# Side-chain swaps in a nanobody against a glycine betaine/proline-binding protein

The target was the glycine betaine/proline transport system substrate-binding protein from Pseudomonadota.

Target sequence: MAADITIITIDLSFHRAATGLVRATLENFGVATRERLAPHEKAFELFRSGEGDLLCSAWLPSSHGIYLDPIAHEVEKLTVLYRPYAFWGVPDYVPAESVGSIWDLAKPGVVSRMNKRIQGIGPGAGISRFSRKVLEQYDLSRHGYAFENGTLDDCVRAYEQAVEAREWAIVPLWQPQFLHETHHIRTLEDPLGLLGGVDDATLVARKDRLGTLPAAAVEALRTLRPGNGMISSIDYLISRQGRDPVDAAREVGAF

Starting nanobody (VHH), numbered sequentially along the chain: QVQLVESGGGLVQTGGSLRLSCAASGRGYRILVMGWFRQAPGKEREFVSSINWSMPLIFYANSVKGRFTISRDNAKNTVYLQMNSLKAEDTAVYYCAAKVIPPGSTNYRLYYIYWGQGTQVTVSS

The two are predicted to dock like this:
């Protein structure tokens, strides 16, 4: 007899990749799952209201801890699925001796060569907020650098086009992300620490729902630690090959 | 370099059971998944079952689900395939295979690069 478990998934491709792995795992124990996609804040609202049994995934402690605090005693952190972090990157053919850190972007030889339009994602995303602070605190606008908001596709396409043309370009990105499957992206050093640190992307559960799952299924979830690399690979199958997230997770994780 | 050695094959009657073992040895490589494949005479090699080496991720082909059980013992570096309720159609050479993470790659398609020599399973009526 399958339990009916609802998983709240934040509607970004790498969260859907992580949910695919969770669902594949639960299916091995005969647990039926349903996924409910929602944007960031709505996802936590649904979880707090009890409309989901699991949430995939809470970036803790910084980004999402405050959303869980009101129900902390009702929630269990099952496992850290991956450890995301943000950065500014360049293609690996950009010489490290020329561009090793964000400070180097102000050097005249770099200013003359670097594509100064930095194509990011939506304005509310952490990487977008951090990137605007980087422009300000490293005083890069004086040299013509500008940050543009857009979609994930805008960000990815701008980088891919630059690489195809072998241009020097900056991508504001993170791990895990599917671009890493096809590109070697070299991280620029951020001496001021403005792009933040590593977070814990945590699978969280409502305690009162765990008792309805087979004990072995819950233990299986507690041991899931796919890491950034596996999530990026699943994300690639979803985002670039149109694969079903559960099938993609099975292929990368077990097949 | 990883080396895989299967054992436990043989002749059994329909409805019988066999337990296959595959011991992995070698240094300097990280195994991600170990799997079982089989090839019957005149047929293409087909997937049977696989198990992730560090996580509880298990996959079965539909044709063996409910009859076969894959398991592992990480201390012995060994994967097992318990085969129950055997049918004539299970007759095949069974191969152990390993998926690894090669240096500098995140492409999981290339990770089944180590294979055992196979063990014969024959199911007679």
């Amino acid at each position: 007899m399958a339990a009916d478990i609802t998983i709240i998934t934040i509607d970004l491709s790498f969260h859907r990749a992580a949910t695919g792995l969770v669902r594949a795992t639960l299916e091995n124990f005969g647990v039926a799952t349903r996924e409910r996609l929602a944007p960031h804040e709505k996802a936590f609202e649904l979880f707090r209201s009890g409309e989901g049994d699991l949430l995939c995934s809470a970036w803790l402690p910084s980004s999402h801890g405050i959303y869980l605090d009101p129900i902390a005693h009702e929630v269990e952190k099952l496992t850290v699925l991956y450890r995301p972090y943000a950065f500014w990157g360049v293609p690996d053919y950009v010489p490290a001796e020329s561009v090793g850190s964000i400070w180097d972007l102000a050097k005249p030889g770099v200013v003359s060569r670097m594509n100064k339009r930095i194509q990011g994602i939506g304005p509310g995303a952490g990487i977008s907020r951090f990137s605007r602070k980087v422009l300000e605190q490293y005083d890069l606008s004086r040299h013509g650098y500008a940050f543009e908001n857009g979609t994930l596709d805008d960000c990815v396409r701008a980088y891919e086009q630059a690489v195809e043309a072998r241009e020097w370009a900056i991508v504001p990105l993170w791990q895990p992300q599917f671009l890493h499957e096809t590109h070697h992206i070299r991280t620029l050093e951020d001496p001021l620490g403005l792009l933040g640190g590593v977070d814990d992307a945590t699978l969280v559960a409502r305690k009162d729902r765990l008792g309805t799952l087979p004990a072995a299924a819950v233990e299986a979830l507690r041991t899931l630690r796919p890491g950034n690399g596996m999530i990026s690979s699943i994300d690639y199958l979803i985002s670039r090959q149109g694969r079903d997230p559960v099938d993609a997770a099975r292929e990368v994780g077990a097949f | 370099q990883v080396q895989l050695v299967e054992s436990g094959g043989g002749l059994v009657q329909t409805g019988g059971s066999l337990r296959l073992s595959c011991a992995a040895s070698g240094r300097g490589y990280r195994i991600l998944v170990m799997g079982w494949f089989r090839q019957a005479p005149g047929k293409e090699r087909e997937f049977v079952s696989s198990i992730n080496w560090s996580m509880p991720l298990i996959f079965y082909a539909n044709s063996v689900k409910g009859r076969f059980t894959i398991s592992r013992d990480n201390a012995k570096n060994t994967v097992y395939l318990q085969m129950n309720s055997l049918k004539a159609e299970d007759t095949a050479v069974y191969y152990c295979a390993a998926k690894v993470i090669p240096p500098g790659s995140t492409n999981y398609r290339l990770y089944y690069i180590y294979w055992g020599q196979g063990t014969q399973v024959t199911v007679s009526s």

All structures were predicted, and every binding outcome was computed from them rather than measured.

1. The swap P56V, within CDR2 of the binder, was predicted to disfavor binding relative to the starting design, which remained the incumbent. Pro56 had rested against Ala220 and Thr223 on a target helix, whereas the mutant could not be placed with confidence. Valine is also small and nonpolar, so proline's restraint on the backbone may have been what mattered.

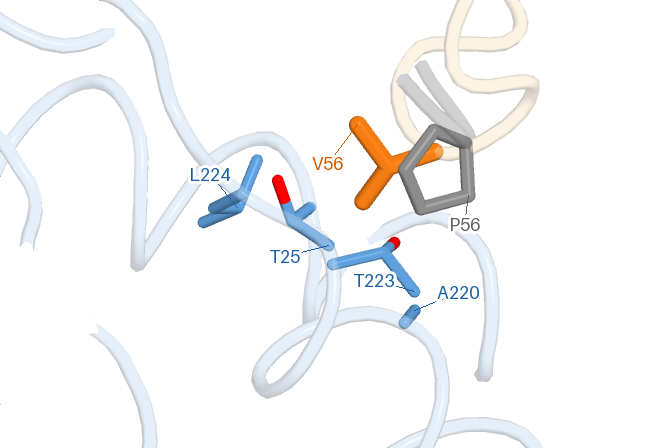
P56V laid onto the earlier pose near target Ala220 and Thr223, with the old side chain gray, the new one orange and target residues blue. Here and below, any dashes link polar atoms that lie close in one sampled model; the description keeps to bonds found in a majority of the models.

2. The predicted affinity conferred by R109D, in CDR3, trailed that of the incumbent. Arg109 had made no consistent contact with the target, and the mutant had no reliable pose, so contacts did not explain the loss. The charge reversal may have been unfavorable near acidic target residues such as Glu181.

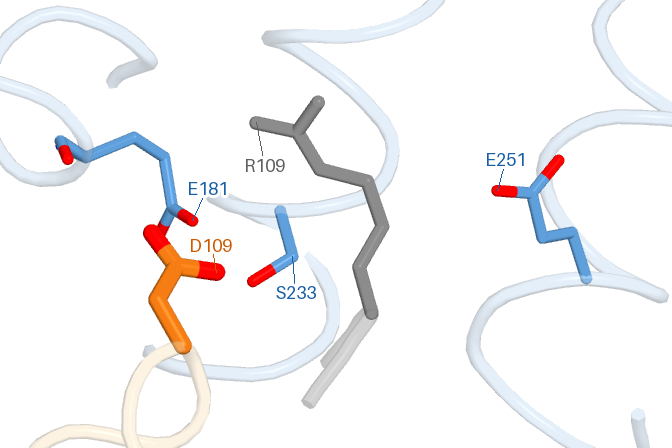
R109D laid onto the earlier pose, with target Glu181, Ser233 and Glu251.

3. In models of the complex, the N107Y mutant bound less favorably than the incumbent. Asn107 in CDR3 had only grazed target Glu181, and no dependable arrangement emerged with tyrosine. So marginal a contact explained little, although the larger ring may have been hard to accommodate.

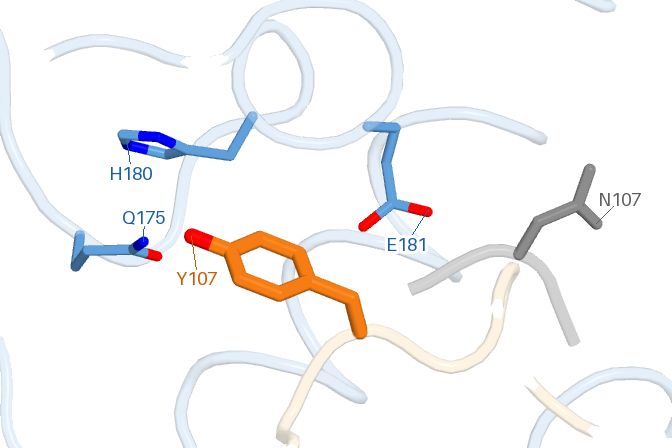
N107Y superimposed on the earlier pose, beside target Gln175, His180 and Glu181.

4. When L57T was introduced into the incumbent, predicted binding declined sharply. Leu57 in CDR2 had lain against a largely nonpolar patch formed by target Leu21, Leu224, Gly253 and Ala254, while the mutant's placement was uncertain. Threonine, shorter and more polar, probably covered this patch poorly.

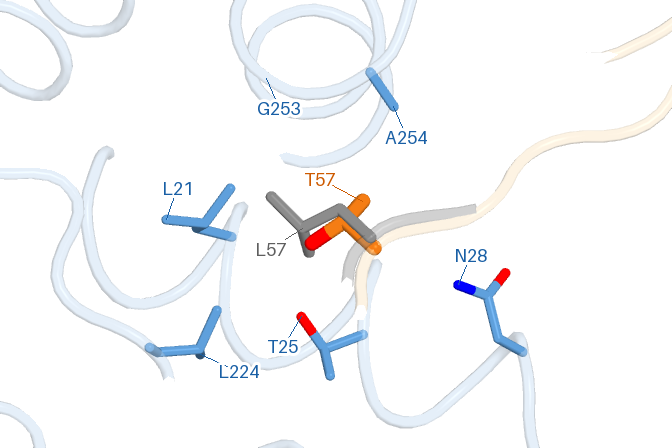
L57T laid onto the earlier pose, among target Leu21, Leu224, Gly253 and Ala254.

5. The computed outcome of N52P was a large loss of binding. Asn52 in CDR2 had formed a hydrogen bond to the backbone of target Gly253, and the mutant yielded no trustworthy complex. Proline cannot donate a hydrogen bond and restricts the backbone, either of which could have unsettled the loop.

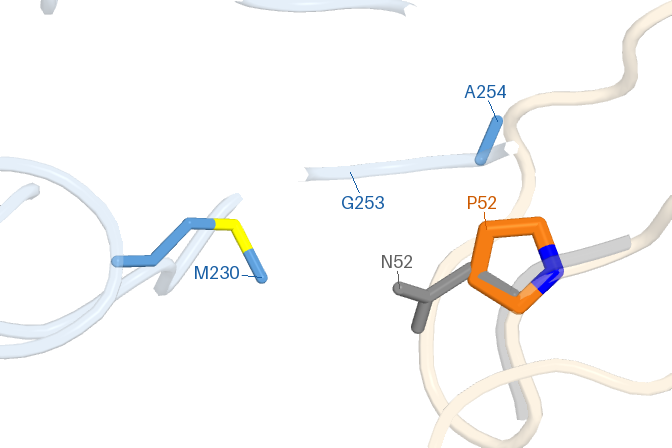
N52P superimposed on the earlier pose, with target Met230, Gly253 and Ala254.

6. The swap L110D, within CDR3, was predicted to favor binding, and this mutant became the incumbent. Neither leucine nor aspartate touched the target consistently. Elsewhere, binder Val33, Phe37 and Ala97 gained contact with target Phe255, while binder Phe59 and Tyr112 lost it, and binder Ser50 lost its hydrogen bond to the backbone of target Ala254. The benefit therefore seemed indirect, perhaps arising from a shift in CDR3 that reseated the target's Phe255.

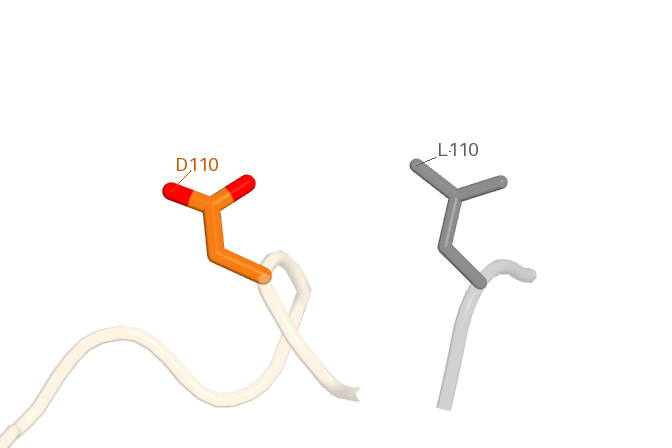
L110D with the old binder laid onto the new pose and no target residue close enough to be drawn.

7. The expected affinity conferred by N52W fell below that of the new incumbent. Tryptophan kept a hydrogen bond to the backbone of target Gly253 and also pressed against target Leu21, Met230, Val252 and Gly253. Other binder residues gained contacts too, but Val33, Met55 and Pro56 parted from target Ala254, Arg225 and Thr223, respectively. The bulky ring may have disturbed its neighbors more than its own packing could repay.

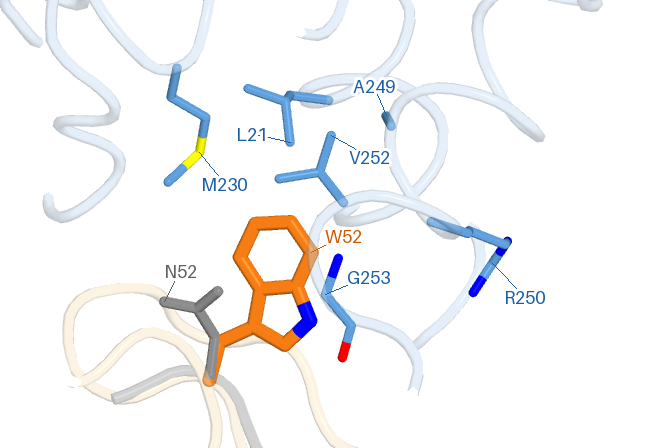
N52W among target Leu21, Met230, Val252 and Gly253.

8. In the modelled complex, the V33A mutant bound far more favorably than the incumbent and replaced it, carrying L110D forward. Like valine, Ala33 in CDR1 touched target Ala254 and Phe255. Binder Ser50 gained a hydrogen bond to the backbone of target Phe255, binder Met55 reached target Leu21, and binder Leu57 exchanged target Thr25 for Ala24. The smaller side chain plausibly let the end of the target chain settle more closely against the nanobody.

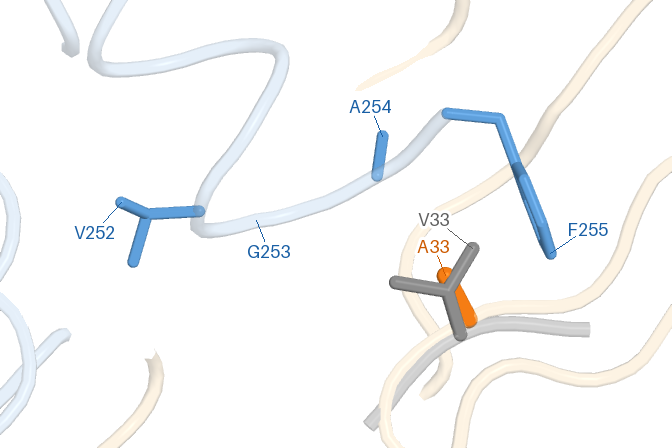
V33A beside target Val252, Gly253, Ala254 and Phe255.

9. When R109V was introduced into this incumbent, computed binding fell steeply. In contrast to the starting design, Arg109 now lay along target Ser233, Tyr236 and Leu237 and formed a salt bridge with target Glu181. Valine merely brushed target Pro61. Together with the earlier aspartate mutant, this suggested a preference for a long, positively charged side chain.

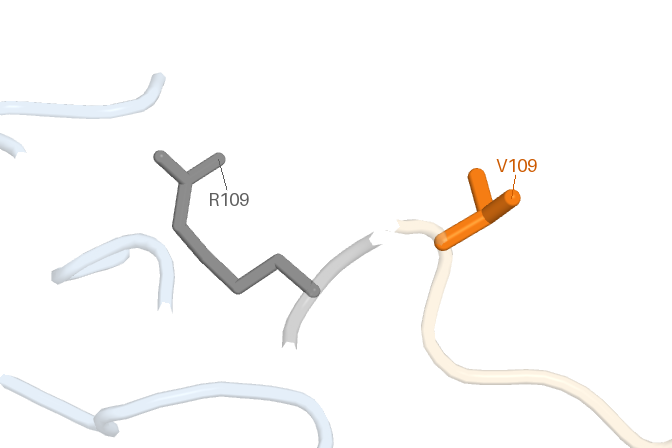
R109V with the old binder laid onto the new pose and no target residue near enough to show.

10. The predicted outcome of N52W, now tried alongside Ala33, was a large loss of binding. Tryptophan touched target Met230, Val252 and Gly253, but this time lacked asparagine's hydrogen bond. Although binder Ser50 gained a bond to the backbone of target Gly253, binder Ala33 lost target Ala254 and Phe255, and binder Phe47 slipped from Phe255 to Ala254. The ring appeared to undo the close seating of the target's last residues.

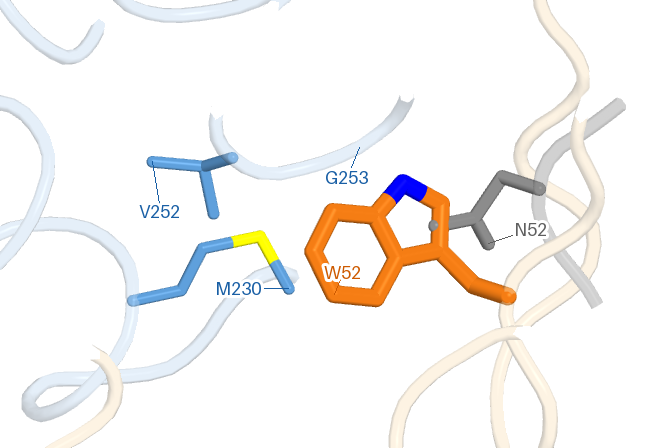
N52W next to target Met230, Val252 and Gly253.

11. The swap S50T, within CDR2, had an essentially neutral influence on predicted binding and was not carried forward. Threonine preserved serine's packing and backbone hydrogen bond with target Phe255 and added contact with target Ala254, while binder Phe47 lost touch with Phe255. The hydroxyl shared by both residues probably did the essential work.

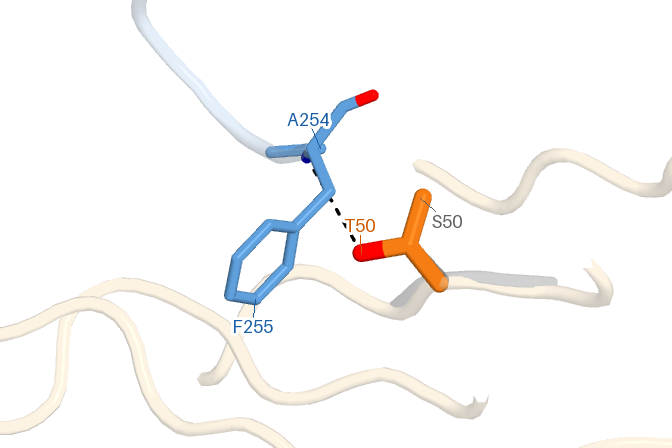
S50T beside target Ala254 and Phe255.

12. The computed affinity conferred by I113M roughly equaled that of the incumbent, which was retained. Isoleucine and methionine at this CDR3 position both rested against target Phe255. Either nonpolar side chain apparently sufficed, whether branched or not.

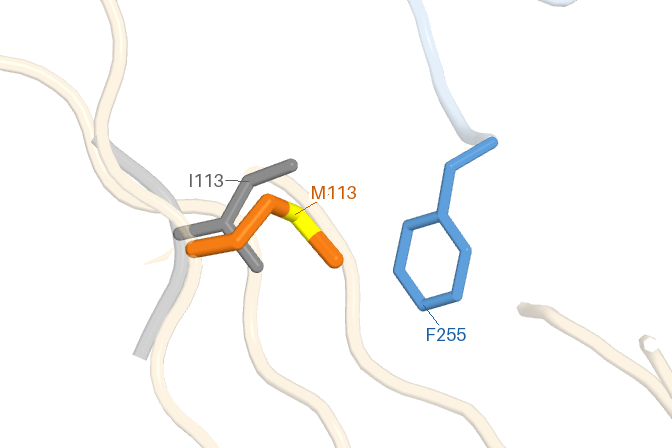
I113M next to target Phe255.

13. In models of the complex, the K99N mutant bound far less favorably than the incumbent. Lys99 in CDR3 had formed hydrogen bonds to the backbone of target Glu251 and Ala254 and lain against Phe255, whereas the mutant had no well-defined pose. Asparagine was probably too short to reach those carbonyls, and it lacks the positive charge that suits the C-terminal end of a helix.

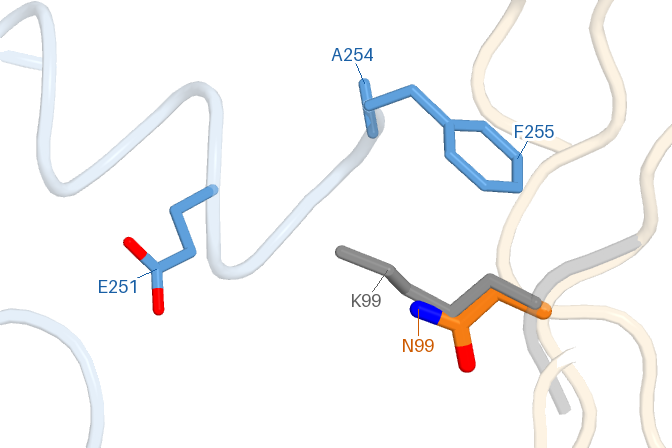
K99N laid onto the earlier pose, with target Glu251, Ala254 and Phe255.

14. When N52D was introduced into the incumbent, expected binding declined greatly. The mutant could not be positioned reliably, whereas Asn52 had bonded to the backbone of target Gly253. Aspartate is nearly the same size but carries a negative charge and has no side-chain donor, which suggested that the amide itself mattered.

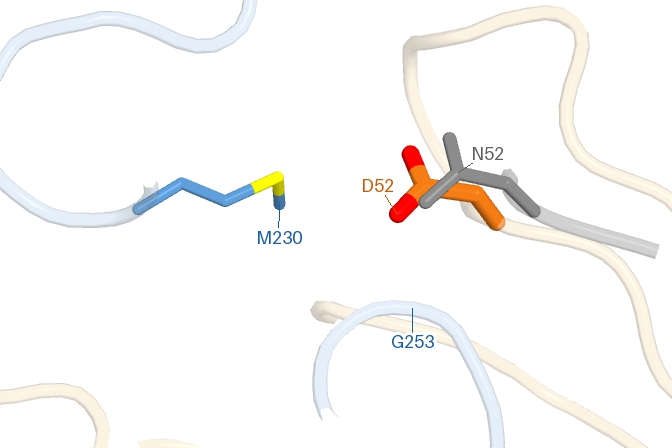
N52D beside target Met230 and Gly253.

15. The modelled outcome of P56E was a large loss of binding. In the incumbent, Pro56 had nestled against target Ala220 and Leu224, and no convincing pose was found with glutamate. As with valine, the loop lost proline's rigidity, and a charge beside these nonpolar residues may have added a further cost.

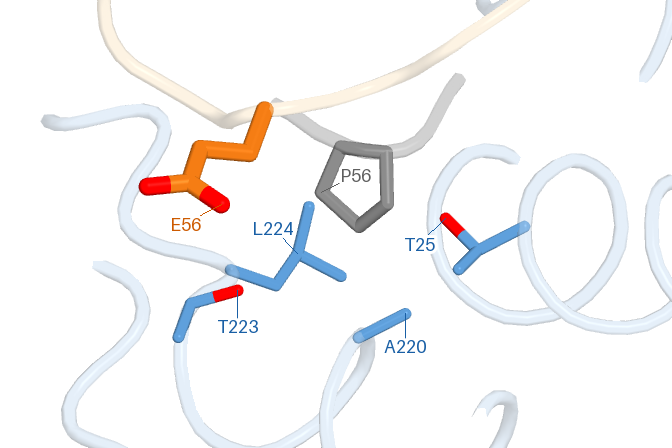
P56E near target Thr25, Ala220, Thr223 and Leu224.

16. The swap N52T, within CDR2, was predicted to disfavor binding strongly. The complex became uncertain, leaving no evidence that threonine could replace asparagine's bond to target Gly253. Its hydroxyl can donate a hydrogen bond, but the shorter, branched side chain probably lacked the necessary reach and geometry.

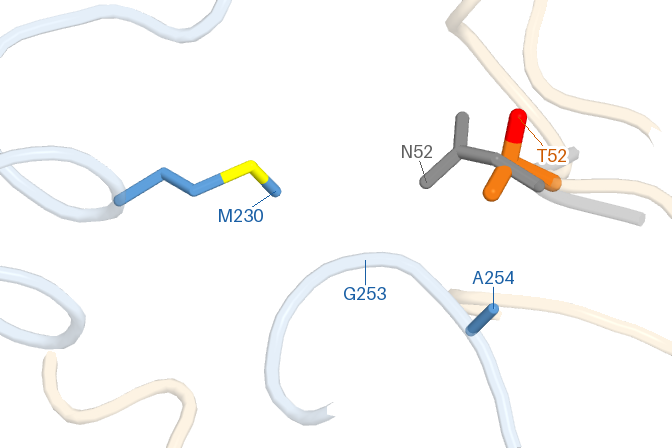
N52T with target Met230, Gly253 and Ala254.

17. The predicted affinity conferred by L57Y trailed far behind that of the incumbent. Leucine had touched target Leu21, Ala24 and Gly253; tyrosine traded Ala24 for Leu224 and formed a hydrogen bond to the backbone of target Ala249. Binder Tyr111 also gained a bond to target Glu251. However, target Phe255 lost its contact with binder Phe47 and its bond with Ser50, and binder Met55 left target Leu21. The larger ring seemed to win its new bond at the expense of the surrounding fit.

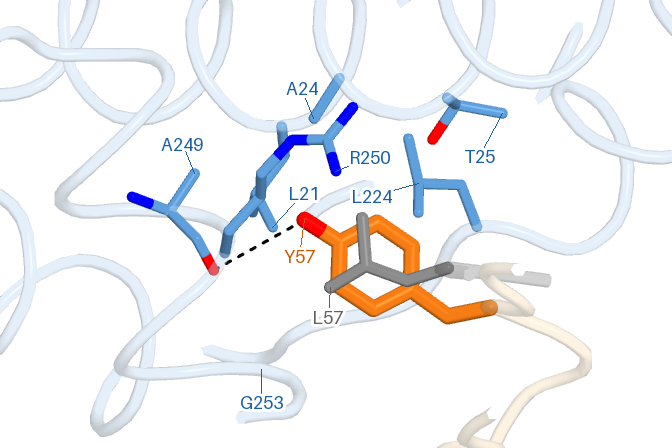
L57Y among target Leu21, Ala24, Leu224, Ala249 and Gly253.

The best design overall combined L110D and V33A. Its interface was modelled with confidence, and it was predicted to bind far better than the starting nanobody.

Final sequence: QVQLVESGGGLVQTGGSLRLSCAASGRGYRILAMGWFRQAPGKEREFVSSINWSMPLIFYANSVKGRFTISRDNAKNTVYLQMNSLKAEDTAVYYCAAKVIPPGSTNYRDYYIYWGQGTQVTVSS

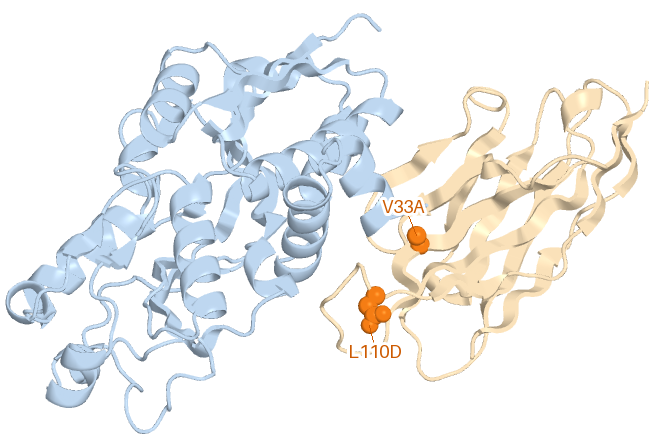
The whole final complex, with the target pale blue, the binder pale orange and the side chains changed by V33A and L110D as orange spheres.

Taken together, the predictions favored a binder that closely enclosed the last residues of the target chain. Binder Ala33, Phe37, Phe47, Ala97 and Ile113 gave target Phe255 nonpolar surroundings, with alanine preferred to valine at position 33 and methionine tolerated at 113. Hydrogen bonds to the adjoining target backbone came from a small hydroxyl residue at binder position 50, asparagine at 52 and lysine at 99.

Beside this site, binder Met55, Pro56 and Leu57 covered the nonpolar surface around target Leu21 and Leu224, with rigid proline favored at 56 and medium-sized, aliphatic leucine at 57. In CDR3, Tyr108 lay against target Met230, and the long, basic Arg109 paired with target Glu181. Aspartate was preferred to leucine at binder position 110, despite making no steady contact.

The predictions argued against replacing binder Asn52 or Pro56, removing the long, charged side chains at 99 and 109, placing threonine at 57, or adding aromatic bulk at 52, 57 or 107. Added contacts brought no predicted benefit when the existing fit around the end of the target chain was loosened.